The target is a portion of 1-deoxy-D-xylulose-5-phosphate reductoisomerase, an enzyme of isoprenoid precursor synthesis, from the Bacillus subtilis group.

Target sequence: MKNICLLGATGSIGEQTLDVLRTHQDQFQLVSMSFGRNIDKAVPMIEAFQPKFVSVGDLDTYHKLKQMPFSFECQIGLGEEGLIEAAVMEEVDIVVNALLGSVGLIPTVKA

The binder is a nanobody of 121 residues, starting as: QVQLQESGGGLVQAGGSLRLSCTYSGQTSSIYAIGWFRQAPGKERETVATIFFKNGRPQYADAVKGRFTISRDNAKDTVYLEMNSLKPEDTAVYYCASDTPRYRTPSGYNWGQGTQVTVSS

Co-folded model of the target and the binder:
Amino acid sequence: MKNICLLGATGSIGEQTLDVLRTHQDQFQLVSMSFGRNIDKAVPMIEAFQPKFVSVGDLDTYHKLKQMPFSFECQIGLGEEGLIEAAVMEEVDIVVNALLGSVGLIPTVKA
Amino acid sequence: QVQLQESGGGLVQAGGSLRLSCTYSGQTSSIYAIGWFRQAPGKERETVATIFFKNGRPQYADAVKGRFTISRDNAKDTVYLEMNSLKPEDTAVYYCASDTPRYRTPSGYNWGQGTQVTVSS
Repeated sequence: MKNICLLGATGSIGEQTLDVLRTHQDQFQLVSMSFGRNIDKAVPMIEAFQPKFVSVGDLDTYHKLKQMPFSFECQIGLGEEGLIEAAVMEEVDIVVNALLGSVGLIPTVKA
Repeated sequence: QVQLQESGGGLVQAGGSLRLSCTYSGQTSSIYAIGWFRQAPGKERETVATIFFKNGRPQYADAVKGRFTISRDNAKDTVYLEMNSLKPEDTAVYYCASDTPRYRTPSGYNWGQGTQVTVSS
């Protein structure tokens, strides 16, 4: 089982990545993700994949998501520091950077 | 549980300054962030500012950037909101709320009772 951090989950690359995870649930598990402001797309993804950590891009979205009733444990982060926190979680094996135009973040496999 | 108490509200002239205090107590080691929110009559409650406890980093709503400052005094278990260049549209009840880990049910925020800020023209 490989634990995945997905940065940019609500974009097109993010959606494609989640489609792969959905069809290979015996091999991959989503443990953290990020998105900007698209809470309408993100909430179904969060409920379906039940990540332990979600980072959001903007303060209003942070407070809206934090107050939503999830039936599972989910911590919420904000901005660049939230992205870093999502990516450096101890259990993360692979970071998929699906942020369009992003530099400096690359997939990392931890042994 | 975390308990919160706001203070420092009042009446001030437009262009004036005011400092709000949010004193927190109880299980304070579990606090992830404390935020200030406001609700004007007939409007929805809106975010004003938030301070994250892990790194002390402040974040602000666009409407208050450059005029308001959120800060934390760990020795006094208090978060402050310094409000400068106040405008009549800043008139509202101001609430502080703590964000604590929540794992079972809706919303993990703990809210204070609010403090009235009135800015006269």

The site includes a target helix running from L59 to Q67, the following loop and strand, and helical residues E81 and E85. Numbering is sequential along each chain and follows no antibody scheme. All structures and binding outcomes here come from computational prediction, not from experiment. Mutations are always in the binder, and each design is compared with the working design, the best so far.

Should we worry about what N55T+D99A+P106S does to binding?

Result: Yes, binding is predicted to worsen, and the starting design stays. Binder D99 forms a salt bridge with target K66 and a hydrogen bond with target Y62, neither possible for alanine's side chain. Binder N55 hydrogen-bonds to target E81, while P106 has no stable contact. The variant cannot be placed reliably, so no single mutation can be blamed.

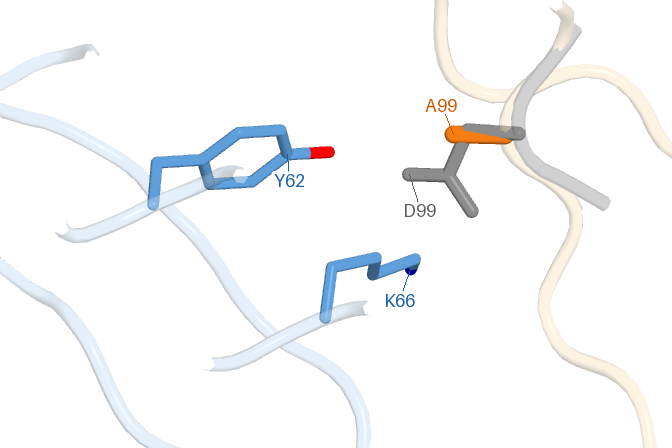
D99A, overlaid on the earlier pose near target Y62 and K66, with the old side chain gray, the new one orange and target residues blue. In every panel, a dashed line is a polar contact in that particular model; a bond that most other predictions lack is treated as absent in the text.

Suppose we swap in Y32F. Is that an upgrade?

Result: Yes, a predicted upgrade, and it becomes the working design. Without its hydroxyl, this CDR1 residue loses its hydrogen bond to target E85 and only grazes target Y62. Binder D99 also stops packing against target K66. These losses do not explain the gain.

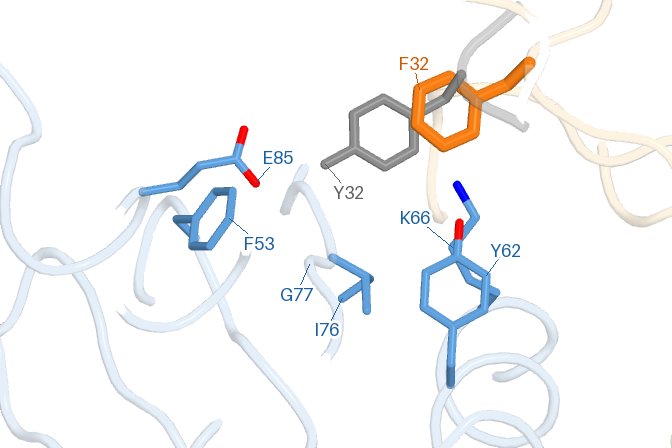
Y32F among target Y62, K66, I76 and E85.

What happens to binding if we go with T50I+Y103R+Y109H?

Result: Predicted binding gets much weaker, and the mutations are dropped. In the working design, binder T50 and Y109 both hydrogen-bond to target H63 and press against it, while Y103 rests on target C74. Disturbing the hold on H63 is a plausible cause, but the variant has no dependable pose to check.

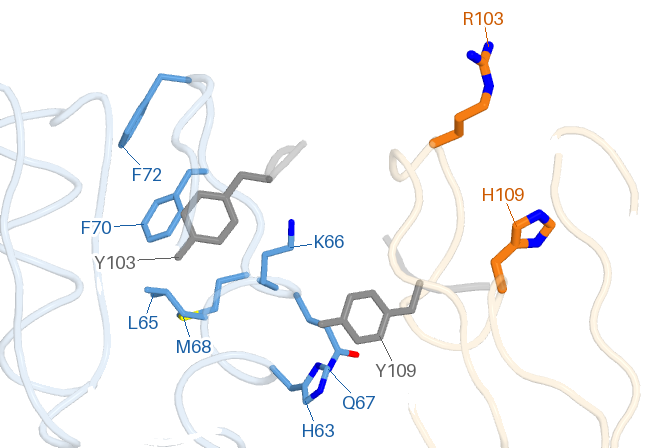
Y109H and Y103R, overlaid on the earlier pose near target H63, K66, Q67 and F70.

How does N55K affect recognition of the target?

Result: Modelled recognition suffers badly, so N55 stays. This CDR2 asparagine now only brushes target E81. Lysine might seem a natural partner for that glutamate, yet the variant's placement becomes uncertain. The contacts do not account for so large a loss.

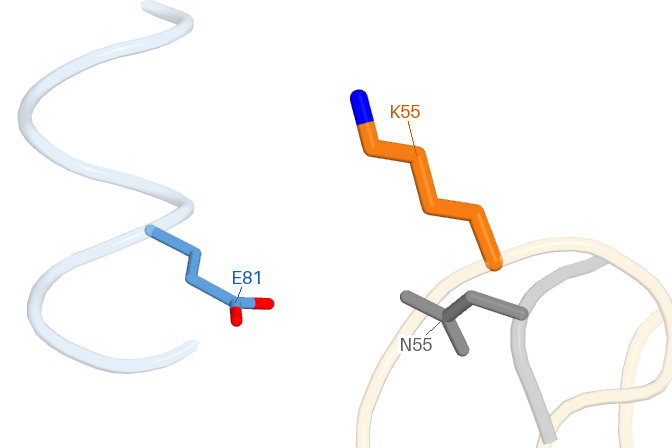
N55K beside target E81.

In which direction, if any, does N55L+R104W+Y109Q move binding?

Result: Sharply downward in the prediction, and the design is set aside. It replaces binder Y109, whose ring lies against target H63, K66 and Q67, along with the lightly engaged N55 and the unengaged R104. Without a trustworthy pose, we cannot apportion the damage.

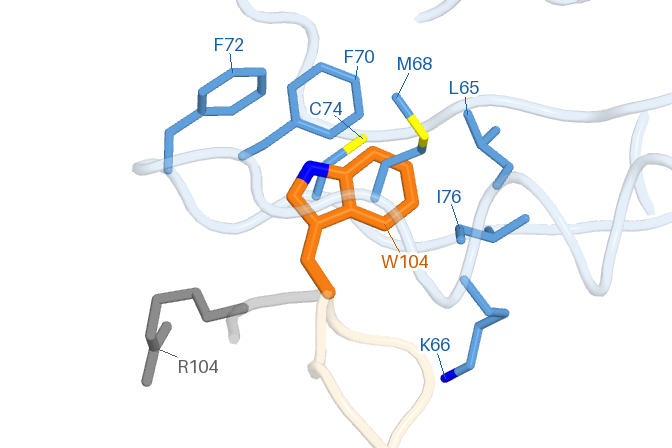
R104W near target L65, M68, F70, C74 and I76.

Is there reason to worry about binding with R104I?

Result: No, it is expected to enhance binding, and it is carried forward. Where arginine finds no lasting partner, this CDR3 isoleucine nestles among target L65, K66, M68, F70, C74 and I76. That largely hydrophobic patch probably suits a branched hydrocarbon better than a charged group.

The surrounding loop engages too. Backbone hydrogen bonds now join binder I104 to target C74 and binder R102 to target I76, tying CDR3 to the target's strand. R102 also gains a salt bridge to target E85, and binder D99 again packs against target K66.

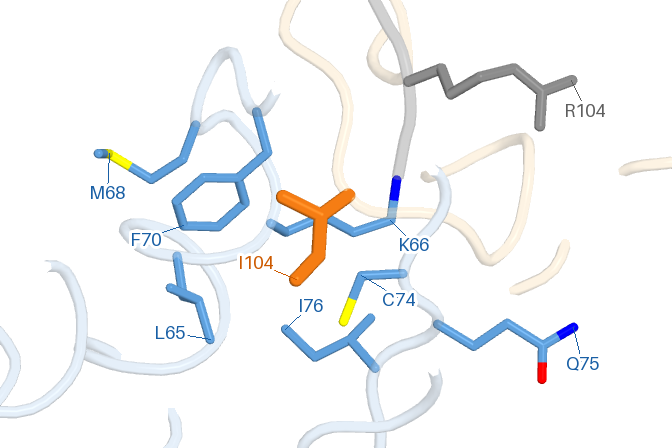
R104I among target L65, M68, F70, C74 and I76, with the old binder overlaid on the new pose.

Would F32Y+R57K+R102K be an upgrade for binding?

Result: Yes, the prediction improves, and all three enter the working design. The restored binder Y32 skims target Y62, as phenylalanine does. K57 forms a salt bridge with target E81, which arginine scarcely reaches. K102 keeps the bridge to target E85 and trades hydrogen bonding with target I76 for packing on Q75. Pairing both glutamates with positive charges may help, though no mutation is tested alone.

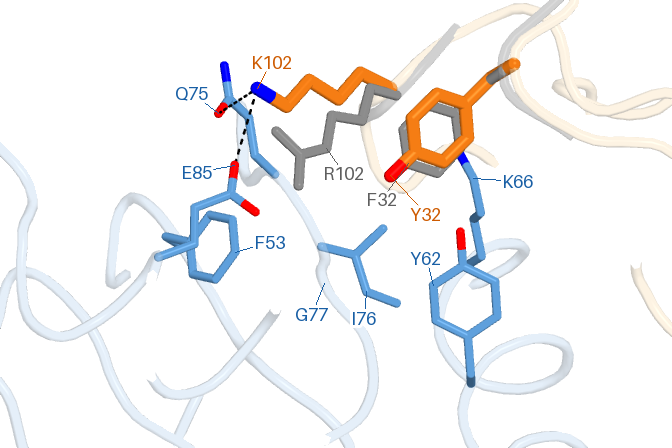
R102K and F32Y near target Y62, Q75, I76 and E85.

What becomes of binding with P101S?

Result: It improves in the model, and we keep the serine. Proline makes only glancing contact with target K66, whereas serine hydrogen-bonds to it through the binder's backbone. Removing proline's ring may let the loop adjust to make that bond. The gain comes despite binder Y103 losing a hydrogen bond to target Q75.

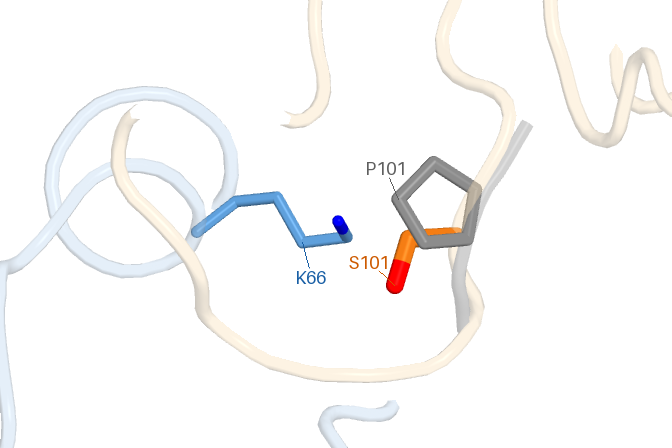
P101S beside target K66.

What does Y103N do to recognition?

Result: Recognition is predicted to suffer, so Y103 remains. Asparagine preserves the backbone hydrogen bond to target K66 but gives up the ring's packing against target E73 and Q75, suggesting that a broad side chain is useful here. Farther away, binder T47 loses its backbone hydrogen bond to target D60.

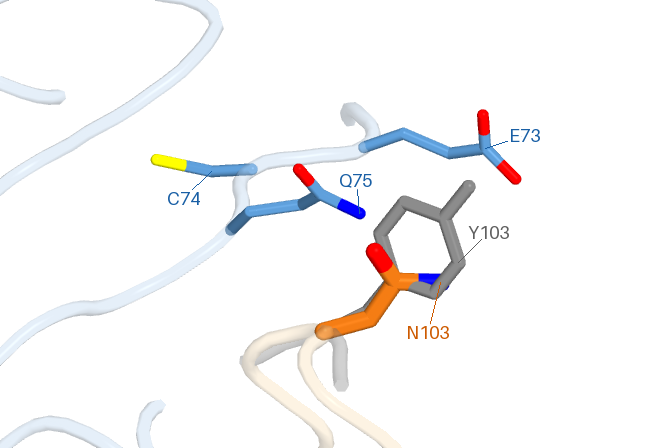
Y103N beside target E73, C74 and Q75.

Which way, if either, does binding shift with S101T?

Result: There is no clear computed shift, and serine stays. Threonine makes the same backbone hydrogen bond to target K66, so its extra methyl group seems to be tolerated. Binder N55 gains a hydrogen bond to target E81 without evident benefit.

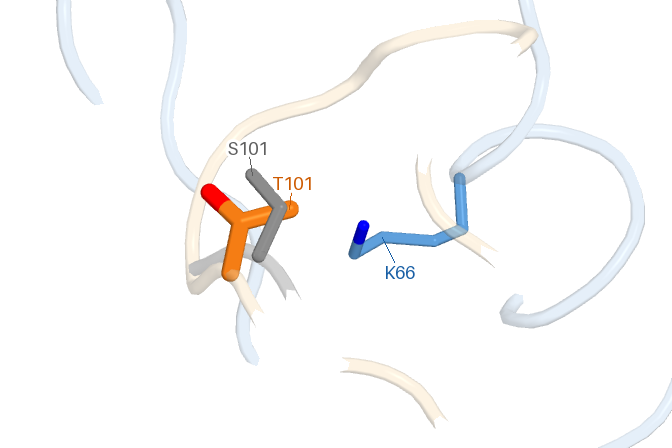
S101T beside target K66.

Should Y32N give us any concern about binding?

Result: No, it seems to leave predicted binding alone, and the working design keeps Y32. Both side chains make only marginal contact with target Y62, which may be why the ring is dispensable at this stage.

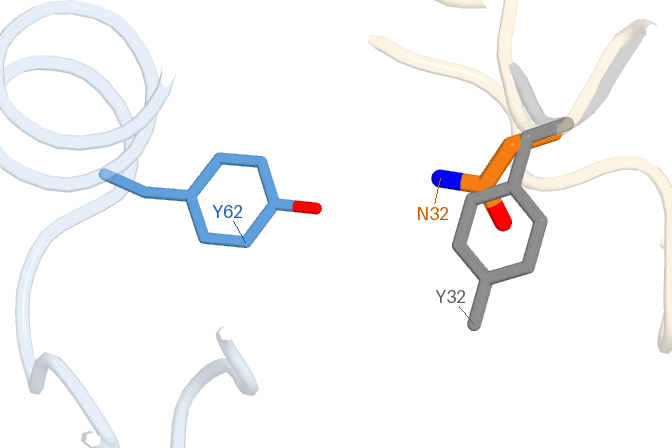
Y32N beside target Y62.

Suppose we introduce K102L+I104L+Y109S. Do we get an upgrade?

Result: No, a large predicted downgrade, which is discarded. Leucine cannot reproduce the salt bridge from binder K102 to target E85, and serine cannot cover the target helix as Y109 does. I104L keeps the hydrophobic character but moves the branch point. Any of these could matter, and no reliable pose emerges to distinguish them.

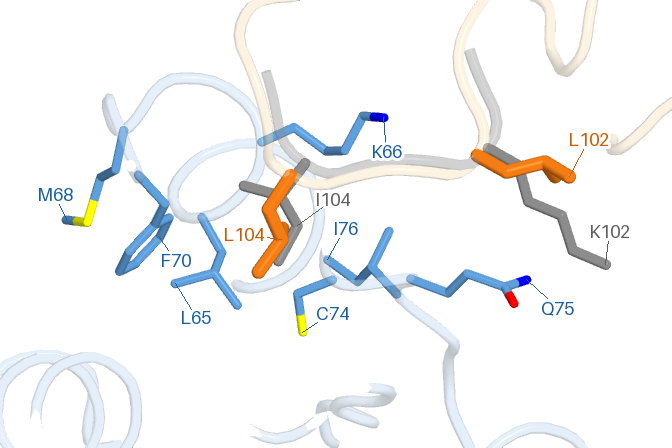
I104L and K102L near target L65, F70, C74, Q75 and I76.

What happens if we go with P106K?

Result: Modelled binding gets weaker, so proline is retained. Although it has no stable contact in the starting design, binder P106 now sits against target P69. Lysine makes no steady contact in its place, and losing that small nonpolar fit probably explains the decline.

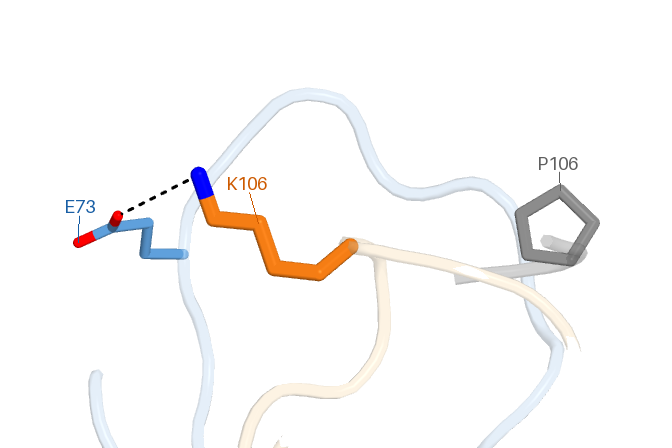
P106K near target E73, with the old binder overlaid on the new pose.

How well does the binder recognise its target with Y109Q alone?

Result: Less well, by prediction, and Y109 stays. Tyrosine hydrogen-bonds to target H63 and lies across H63, K66 and Q67. Glutamine hydrogen-bonds to and packs against Q67 only, and binder T47 loses its backbone bond to target D60. A polar group apparently cannot replace the ring's coverage of the helix.

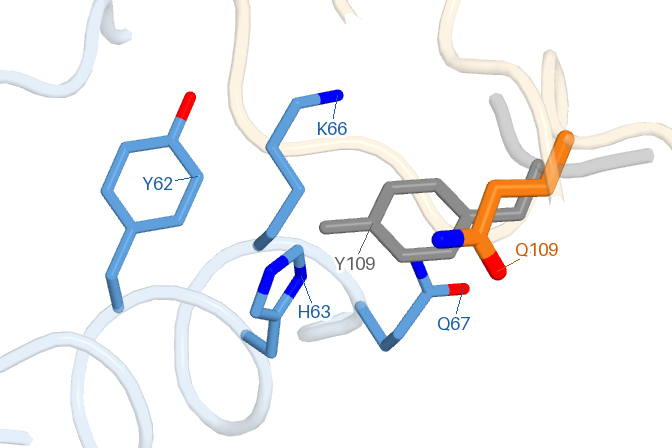
Y109Q against target Y62, H63, K66 and Q67.

For S101G+P106A+Y109R, what is the direction of any change in binding?

Result: Steeply downward in the model, so none is kept. Binder G101 retains the backbone bond to target K66, but A106 leaves target P69 and merely brushes M68. R109 still hydrogen-bonds to target H63 and touches Q67, yet no longer packs on H63 or K66. Binder D99 loses its salt bridge to target K66, and T47 loosens its hold on target D60. The losses may well add up.

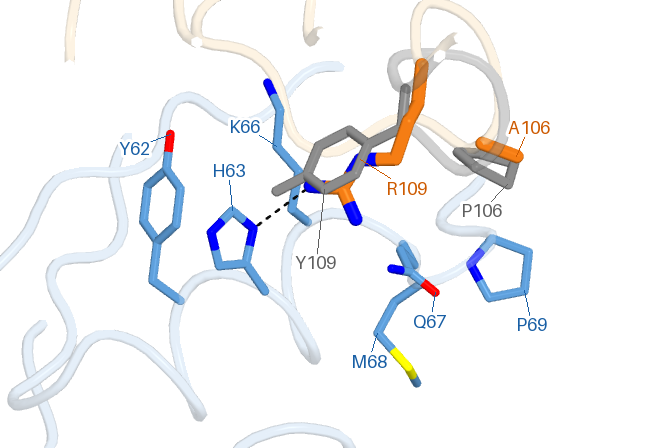
Y109R and P106A near target H63, K66, Q67, M68 and P69.

Need we worry about binding with N55R+S101D+K102V?

Result: Yes, binding is predicted to worsen greatly, and the working design stands. Binder V102 loses the salt bridge to target E85, though it still packs on target Q75 and gains a backbone bond with I76. Binder R55 bridges to E85 instead, and D101 keeps the backbone bond to target K66. The new bridge may be a poor substitute, but the contacts do not explain the size of the drop.

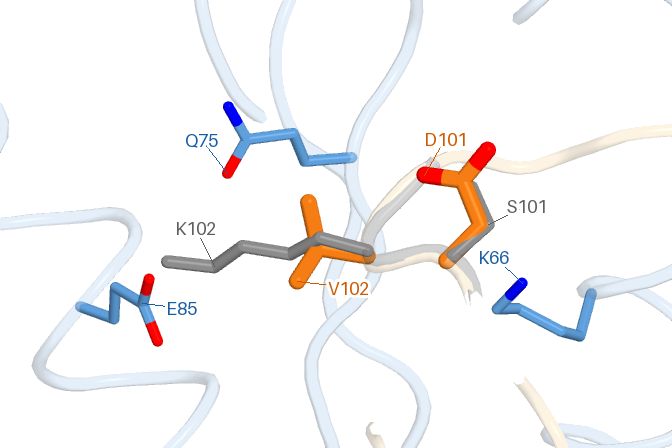
K102V and S101D near target K66, Q75 and E85.

The best design overall carries R57K+P101S+R102K+R104I, with position 32 back at tyrosine. It is predicted to bind far better than the start, and its interface is modelled with confidence.

Final sequence: QVQLQESGGGLVQAGGSLRLSCTYSGQTSSIYAIGWFRQAPGKERETVATIFFKNGKPQYADAVKGRFTISRDNAKDTVYLEMNSLKPEDTAVYYCASDTSKYITPSGYNWGQGTQVTVSS

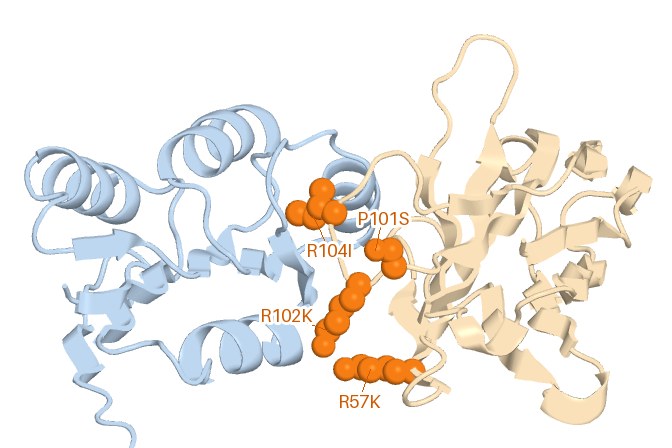
The final complex, with the target pale blue, the binder pale orange and side chains that differ from the start as orange spheres.

What, then, does this target want from a binder? The predictions favor a CDR3 that combines hydrophobic packing with backbone hydrogen bonds. That means isoleucine at binder position 104, against the patch around target L65, F70 and I76, and serine or threonine at 101, with its backbone bonded to target K66. They also favor tyrosine at 103 against target E73 and Q75, proline at 106 against target P69, and tyrosine at 109 across the target helix.

Around these, the favored design pairs binder D99 with target K66 and binder K102 with target E85, while binder F37, T47, T50, F52 and Q59 supply aromatic and polar surfaces over target L59, D60, Y62, H63 and L78. None of these binder positions is tested alone, so their support is less direct. Position 32 appears tolerant.

The predictions argue against arginine at 104, proline at 101, lysine at 106, and giving up the ring at 103 or 109. They also favor leaving N55 alone: every design that replaces it fares worse, although only lysine is tested there by itself.